# Designing a minibinder for a MIP18 family-like domain

A single tryptophan, set in a loop among prolines and methionines, marks the binding site on this MIP18 family-like domain-containing protein from the Patescibacteria group. Every structure and every effect on binding described here comes from computer prediction, with nothing measured.

Target sequence: MAKINIKQIKEKLTEVLDPELNISIVDLGLIYETKQLKNYKISILMTLTSMGCPLISTIEQEIKNKLGELGIPENKIEVKLTFDPPWTMDMMSKRAKAMLGI

Starting binder, 80 residues: MSEAERAAAILERLIAEVDRARTRREIERVKEKRPAAKALVDYLERQARGRPSPELMYVIRLFLIFLVRLRQKRERLASQ

Here is the predicted structure of the unmutated complex.
Amino acid sequence: MAKINIKQIKEKLTEVLDPELNISIVDLGLIYETKQLKNYKISILMTLTSMGCPLISTIEQEIKNKLGELGIPENKIEVKLTFDPPWTMDMMSKRAKAMLGI
Amino acid sequence: MSEAERAAAILERLIAEVDRARTRREIERVKEKRPAAKALVDYLERQARGRPSPELMYVIRLFLIFLVRLRQKRERLASQ
């Protein structure tokens, strides 16, 4: 795996949808941090709109599937969940708010 | 019953109203309730002061589901 382009990773993340809302997790403001670690590992810090949500494993797998399209193996992808800071509706992009009519 | 539980019941009813709507007029009547629903959720979120309970997070989730389904239904009925 050659040099990892963080912008390509962030763009690919826009294709990952919340399975109930059908809105990108990026547009929902769920991605707090995306960074490259040692040995070409990618670390993604994210949140959810609901605590204890069973969808985290589904969303994590979709992240890995989408980044796999860039040639990044699953064992090089770490997805971490946090609720600090807690997610708020103001974290949604203008596009997401427009799609929701708010 | 807590405020969050009352809010969840209201939002569940709104989602059901979206699902039941069959005409553009009916869905537009449901849409008219959107500002009040948003005000309720905004109020509860403000009262939590950045530390929403699991119950409030569920209320917010229901609100987002309501908004998505309202948009989808409006689009579907506008195409008829």

The binder faces the target with helix 2, helix 3 and the loop between them. Each variant is made from the best design so far, called the parent sequence. Residues belong to the binder unless marked as the target's.

1. I60V/R61H/V68A edits helix 3. Ile60 packs against target Trp87 and Met89, and Val68 against target Leu21. Arg61 forms salt bridges with target Asp18 and Glu20 and a hydrogen bond to target Thr49. Is the variant a predicted improvement over the parent sequence? Yes, and it becomes the new parent. Val60 and Ala68 keep their partners, while His61 hydrogen-bonds to target Glu20 and Thr49 and rests on Ser50. Ile65 also gains contact with target Glu20. Shorter side chains may let the helix settle better, though no edit can be credited alone.

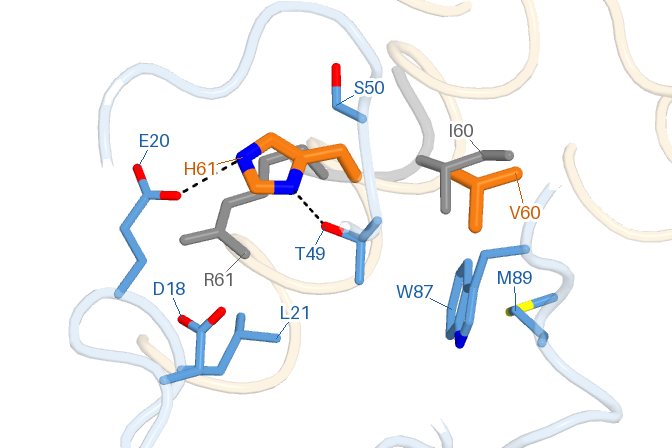
R61H and I60V near target Glu20, Thr49, Trp87 and Met89, with old side chains gray, new ones orange and target residues blue. Throughout, dashed lines are the polar contacts of just the one model drawn; the text counts only contacts that most of the models share.

2. In K38Q/P52A/V60I, the outgoing Lys38 touches target Ile102, Pro52 lies on target Pro86 and Thr88, and Val60 meets target Trp87 and Met89. Which is predicted to bind more tightly, variant or parent? The parent. Gln38 only grazes its partner, Ala52 loses target Thr88, and Ile60 finds nothing new. Leu64 and Leu67 also shed contacts, suggesting looser packing overall.

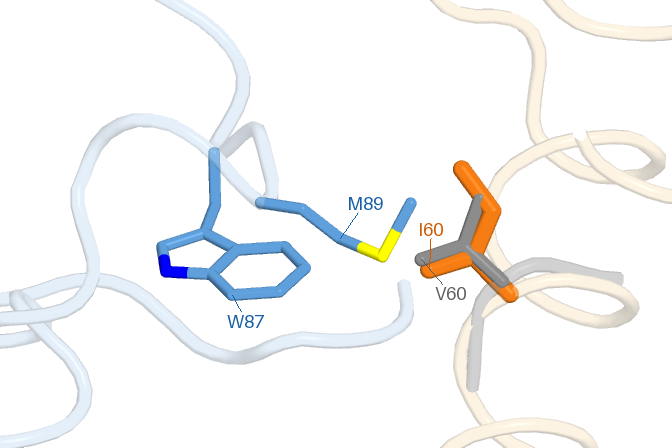
V60I beside target Trp87 and Met89.

3. E45R/I65W/L67A replaces Glu45, which touches target Met89; Ile65, on target Glu20 and Leu21; and Leu67, on target Leu100 and Ile102. Is this expected to be deleterious to binding? Yes. Arg45 gains a salt bridge to target Asp90, but Trp65 scarcely reaches its partners and Ala67 loses target Ile102. The new charge pair apparently cannot repay the lost nonpolar packing.

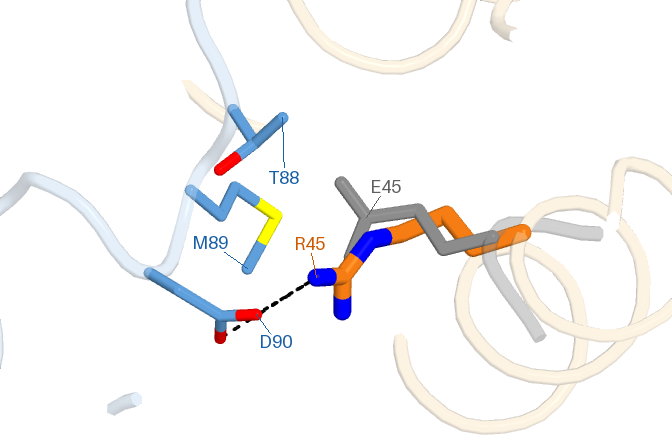
E45R near target Thr88, Met89 and Asp90.

4. R34K/R49K/P52S edits Arg34, which rests on target Gly101, and two loop residues: Arg49, with no lasting contact, and Pro52, on target Pro86 and Thr88. Does the model rate it an improvement? No, a step backward. Lys34 hydrogen-bonds to the backbone of target Gly101 and Lys49 stays free, but Ser52 loses target Thr88, as alanine did. Proline's rigid ring may both supply that contact and steady the loop.

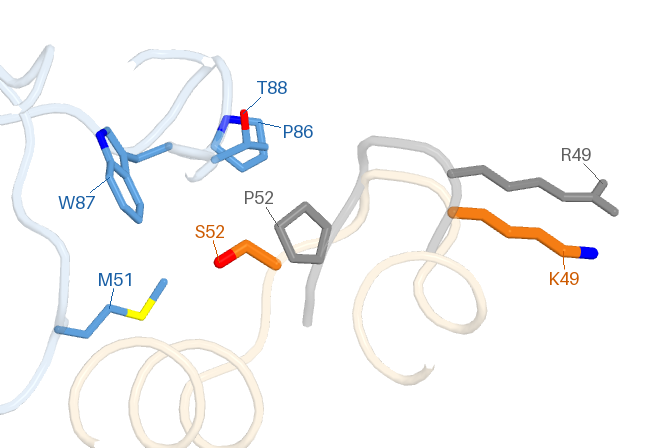
P52S and R49K, shown with target Met51, Pro86, Trp87 and Thr88.

5. In V41I/Y58N/I65R, the outgoing Val41 and Tyr58 merely brush target Met89 and Ser50, respectively, while Ile65 packs on target Glu20 and Leu21. Which sequence has the tighter predicted binding? Neither; they look equivalent, and the parent stays. Ile41 packs against target Met89, Asn58 remains marginal, and Arg65 gives up target Leu21 while forming a salt bridge with Glu20. The gains and losses may cancel.

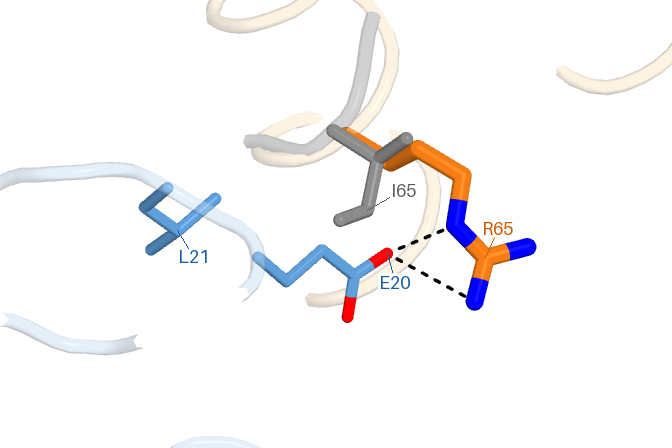
I65R next to target Glu20 and Leu21.

6. K38D/Y58F/A68Y changes Lys38, on target Ile102; Tyr58, at the fringe of target Ser50; and Ala68, on target Leu21. Does it harm predicted binding? No, it is neutral, and the parent is kept. Asp38 loses contact, Phe58 stays peripheral, and Tyr68 covers target Leu21 and Asn22. Leu64, however, loses target Thr49 and Met92. A ring seems to fit at 68, perhaps at some cost to neighboring contacts.

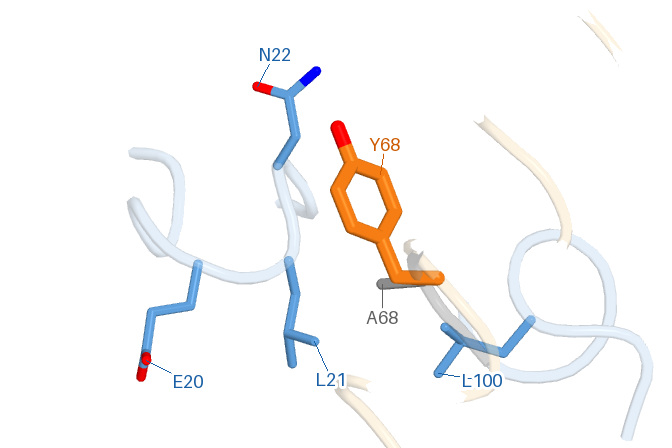
A68Y with target Glu20, Leu21, Asn22 and Leu100.

7. I65K/R71Y/Q72A replaces Ile65, on target Glu20 and Leu21; Arg71, which packs on target Met99 and hydrogen-bonds to its backbone; and Gln72, which has no stable partner. Is an improvement predicted? No, a large step backward. Lys65 and Tyr71 only skim the target, and Ala72 makes no contact. Two attachment points weaken together, and arginine's long reach to a backbone oxygen is probably hard to replace.

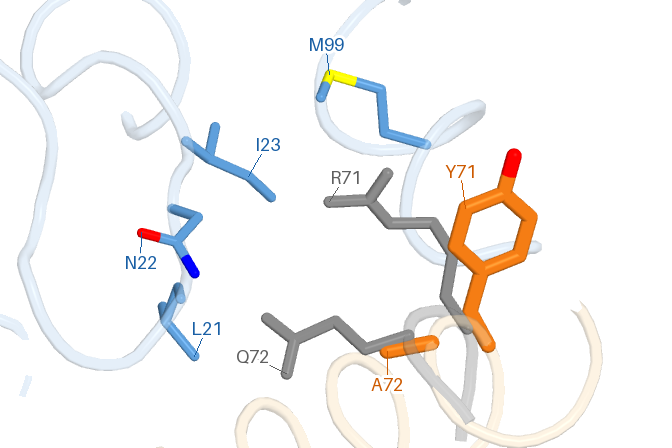
R71Y and Q72A, shown with target Leu21, Asn22 and Met99.

8. In P54V/L67I/Q72Y, the outgoing Pro54 sits on target Met51, Leu67 meets target Leu100 and Ile102, and Gln72 is unengaged. Which should bind more tightly according to the model? The parent, by a wide margin. Ile67 keeps both partners, but neither Val54 nor Tyr72 holds a contact. Met57 loses target Phe83 and Val60 loses target Trp87, so removing the proline may unsettle the beginning of helix 3.

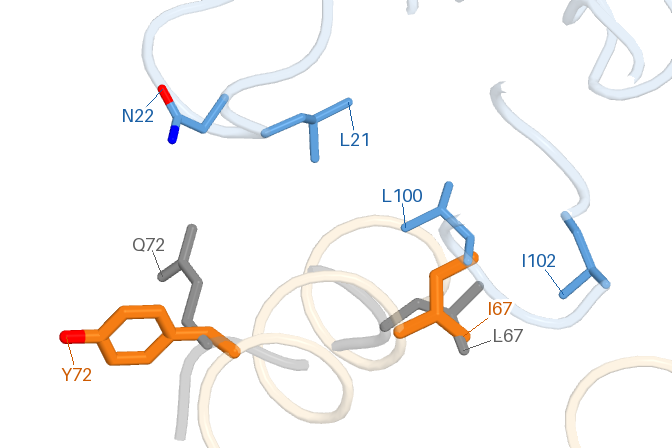
L67I and Q72Y, shown with target Leu21, Asn22, Leu100 and Ile102.

9. R34L/R71H/Q72V removes Arg34 from target Gly101 and Arg71 from target Met99, and replaces the free Gln72. Is the computed effect deleterious? Yes. Leu34 and Val72 make no lasting contact, and His71 barely reaches target Met99, without the hydrogen bond. The two arginines likely suit the target's exposed C-terminal backbone better than these shorter side chains do.

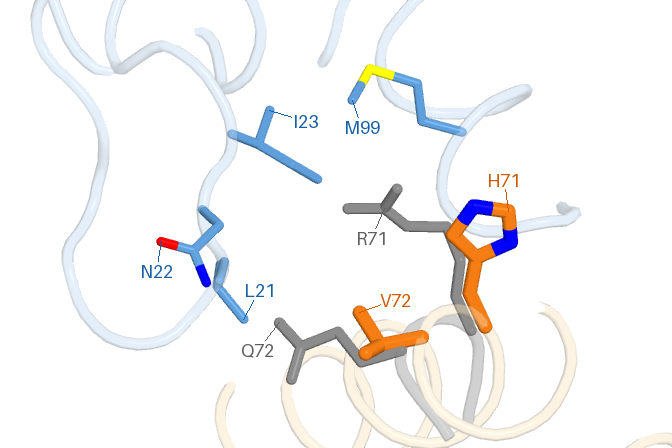
R71H and Q72V, shown with target Leu21, Asn22 and Met99.

10. V60I/L64I/R71H edits Val60, on target Trp87 and Met89; Leu64, nestled among target Leu21, Thr49, Trp87 and Met92; and Arg71, bonded to target Met99. Does predicted binding improve? No, it declines. His71 keeps the backbone hydrogen bond this time, so that bond alone is no guarantee. Ile60 loses target Met89, while Ile64 picks it up but loses target Thr49 and Met92. Isoleucine branches nearer the backbone than leucine and may fill this pocket less well.

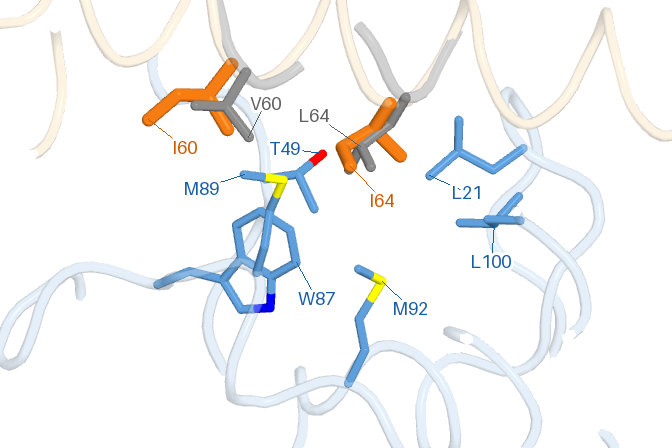
L64I and V60I among target Leu21, Thr49, Trp87, Met89 and Met92.

11. In Y58F/V60I/F63W, the outgoing Tyr58 brushes target Ser50, Val60 touches target Trp87 and Met89, and Phe63 also lies on target Met89. Which does the prediction favor, variant or parent? The parent, strongly. Phe58 has no steady contact, while Ile60 and Trp63 keep their partners. Elsewhere, Lys38 loses target Ile102 and Met57 loses target Phe83. Two larger neighbors may crowd the interface, though the contacts do not account for so large a drop.

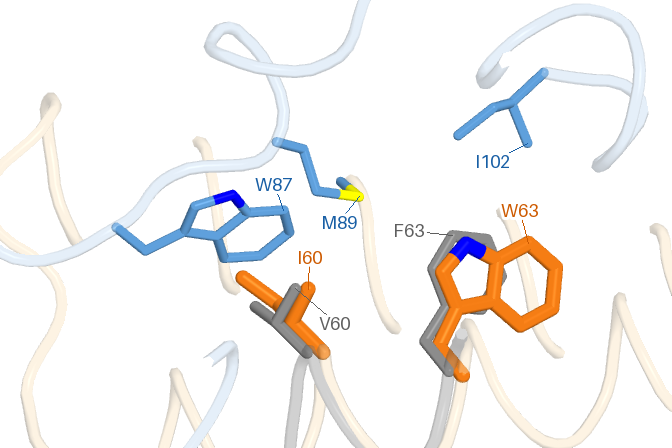
V60I and F63W near target Trp87, Met89 and Ile102.

12. R34K/Y58R/L67A changes Arg34, on target Gly101; Tyr58, just reaching target Ser50; and Leu67, on target Leu100 and Ile102. Is binding expected to suffer? Yes. Lys34 hydrogen-bonds to the backbone of target Leu100 and Gly101, but Arg58 is unengaged and Ala67 again loses target Ile102. Phe63 picks up that residue, apparently without making up for the missing leucine.

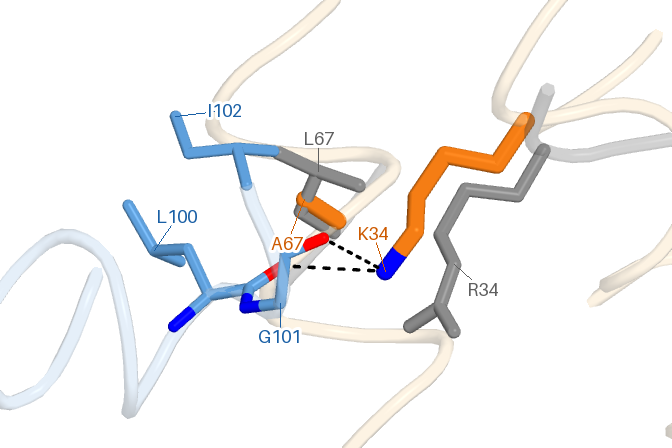
R34K and L67A beside target Leu100, Gly101 and Ile102.

13. K38I/V41A/D42Y edits helix 2, where Lys38 packs on target Ile102, and Val41 and Asp42 only graze target Met89. Is this a computed improvement over the parent sequence? Yes, and it is carried forward as the parent. Tyr42 packs against both target Met89 and Ile102, and Glu45 gains target Thr88. Ile38 just brushes target Gly101, and Ala41 remains marginal. An aromatic ring plausibly suits this nonpolar patch better than a carboxylate, although the edits are not tested separately.

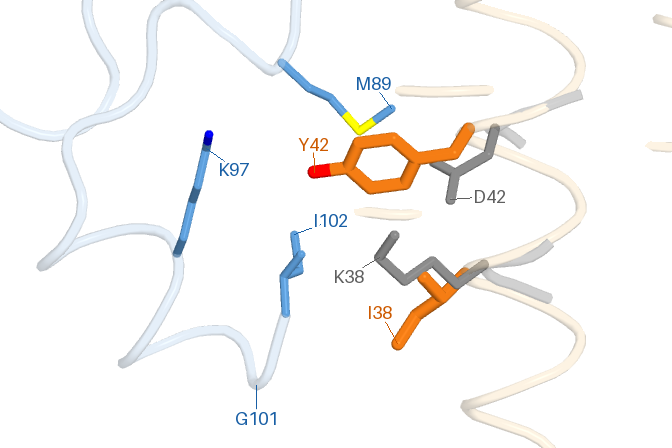
D42Y and K38I near target Met89, Gly101 and Ile102.

14. In R34M/Y58L/I65H, the outgoing Arg34 now only skims target Leu100 and Gly101, Tyr58 brushes target Ser50, and Ile65 packs on target Glu20 and Leu21. Which is modelled as the tighter binder? The parent. Met34 rests on target Gly101, but Leu58 has no contact and His65 hardly touches target Leu21. Pro52, Pro54 and Met57 each lose a partner too, hinting that helix 3 shifts.

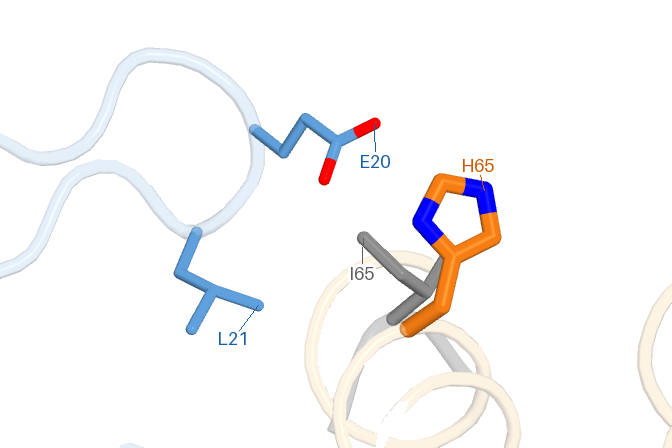
I65H beside target Glu20 and Leu21.

15. E45D/Y58F/L64A edits Glu45, which packs on target Thr88 and Met89 and hydrogen-bonds to the latter's backbone; Tyr58, near target Ser50; and Leu64, in the pocket beside target Trp87. Is it predicted to be deleterious? Yes, severely. Ala64 retains only target Leu21, probably leaving a cavity. Asp45 loses the hydrogen bond and puts its negative charge near target Asp90, while Phe58 stays peripheral. Both lost packing and repulsion could contribute.

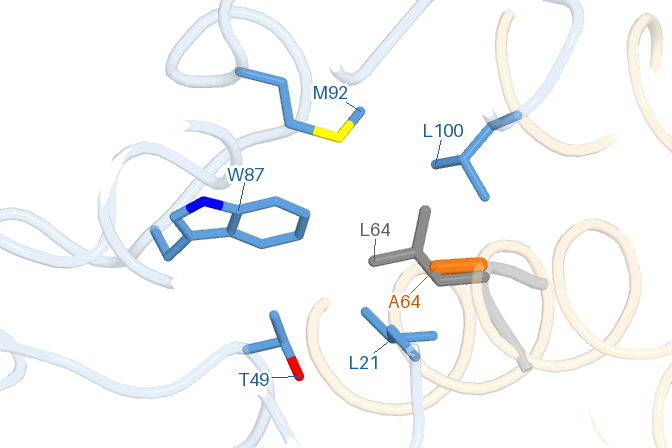
L64A among target Leu21, Thr49, Trp87 and Met92.

16. M57W/H61K/R71Y replaces Met57, which spans target Ser50, Met51, Phe83 and Pro86; His61, hydrogen-bonded to target Glu20 and Thr49; and Arg71, bonded to target Met99. Does the model see an improvement? No, a major setback. Trp57 trades target Pro86 for Thr49, and both Pro52 and Pro54 lose contacts, perhaps displaced by the ring. Lys61 keeps only a salt bridge to target Glu20, and Tyr71 packs without a hydrogen bond. Both polar anchors thus appear poorer.

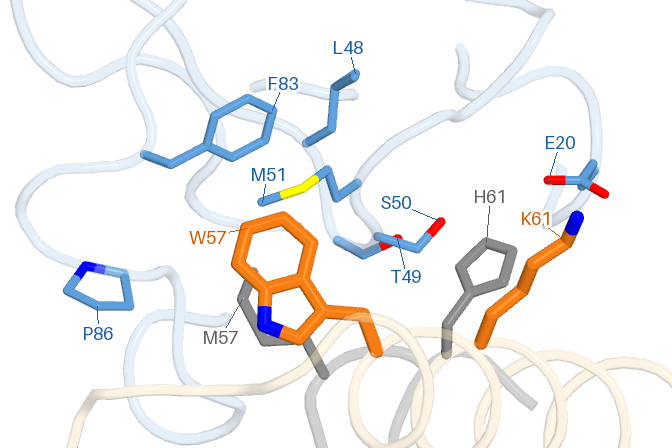
M57W and H61K near target Glu20, Thr49, Ser50, Met51, Phe83 and Pro86.

17. In I38F/E45H/R51Y, the outgoing Ile38 and loop residue Arg51 lightly touch target Gly101 and Pro86, respectively, while Glu45 holds target Thr88 and Met89. Which has the stronger predicted binding? The parent, by far. Phe38 reaches target Ile102, Tyr51 packs on target Pro86, and His45 keeps its packing but loses the backbone hydrogen bond. Tyr42 loses target Ile102, so Phe38 may simply be competing for the same surface.

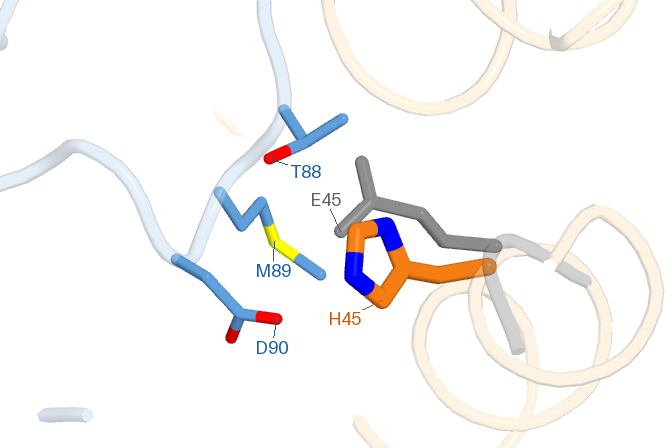
E45H near target Thr88, Met89 and Asp90.

18. E45A/M57L/V60L changes Glu45, on target Thr88 and Met89; Met57, stretched between target Met51 and Phe83; and Val60, on target Trp87 and Met89. Does it weaken computed binding? Yes. Leu60 keeps its partners, but Ala45 barely reaches the target, and Leu57 exchanges all of methionine's contacts for target Trp87. A flexible, unbranched chain probably follows that surface better.

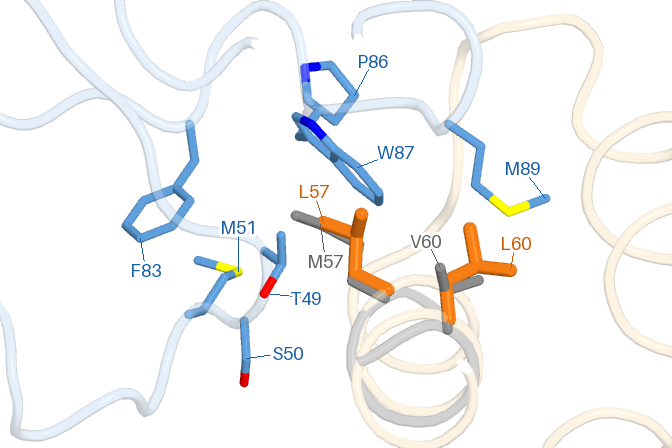
M57L and V60L, shown with target Met51, Phe83, Pro86, Trp87 and Met89.

19. I38F/E45F/I65F replaces Ile38, at the edge of target Gly101; Glu45, on target Thr88 and Met89; and Ile65, on target Glu20 and Leu21. Is the variant a predicted improvement? No, it falls far behind. Phe38 again takes target Ile102 as Tyr42 loses it. Phe45 touches only target Thr88 and cannot hydrogen-bond through its side chain, while Phe65 scarcely meets the target. These rings seem to add bulk without improving the fit.

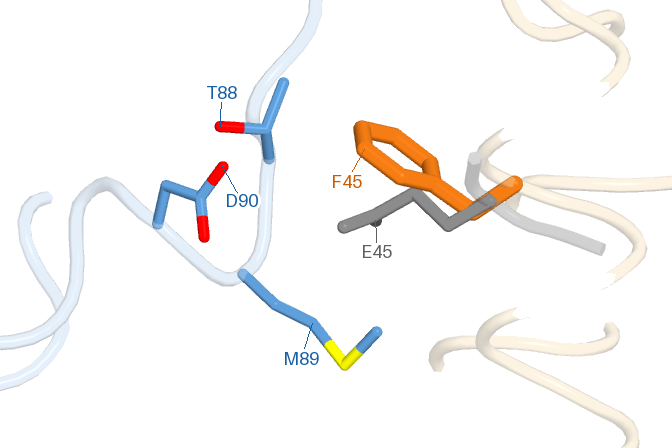
E45F near target Thr88, Met89 and Asp90.

The best design is variant 13, which carries K38I/V41A/D42Y/I60V/R61H/V68A. It is predicted to bind far better than the starting binder, with a confidently modelled interface.

Final sequence: MSEAERAAAILERLIAEVDRARTRREIERVKEKRPAAIALAYYLERQARGRPSPELMYVVHLFLIFLARLRQKRERLASQ

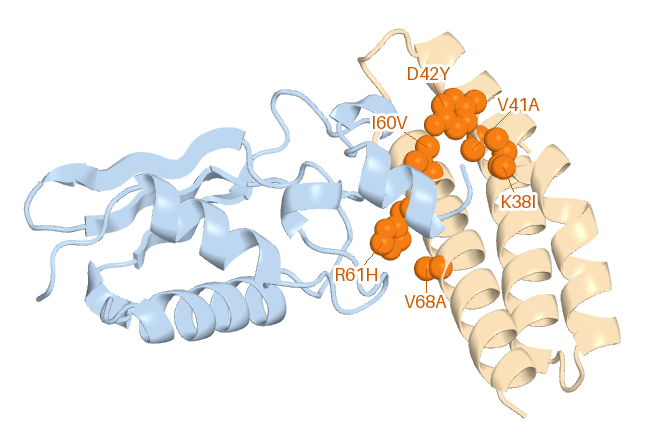
The final complex, with the target pale blue, the binder pale orange and side chains that differ from the start as orange spheres.

What does this target want from a binder? Since edits come in groups, each preference is an inference, but the predictions favor closely fitted nonpolar side chains at the center. Leu64 fills the pocket of target Leu21, Thr49, Trp87 and Met92, and a flexible Met57 reaches target Met51 and Phe83. A small Val60 lies on target Trp87 and Met89, while Tyr42 and Phe63 span target Met89 and Ile102. Leu67 covers target Leu100 and Ile102, Ile65 and Ala68 meet target Leu21, and Pro52 and Pro54 rest on target Pro86 and Met51, respectively.

Around that core, the predictions favor well-placed hydrogen bonds: Glu45 to the backbone of target Met89, His61 to target Glu20 and Thr49, and Arg71 to the backbone of target Met99. They disfavor replacing Glu45, Arg71 or either proline, shrinking Leu64 or Leu67, and putting rings at 38 or 65 or tryptophan at 57 or 63. New salt bridges bring no predicted gain in the variants that make them, whereas Arg65 and Tyr68 appear tolerable.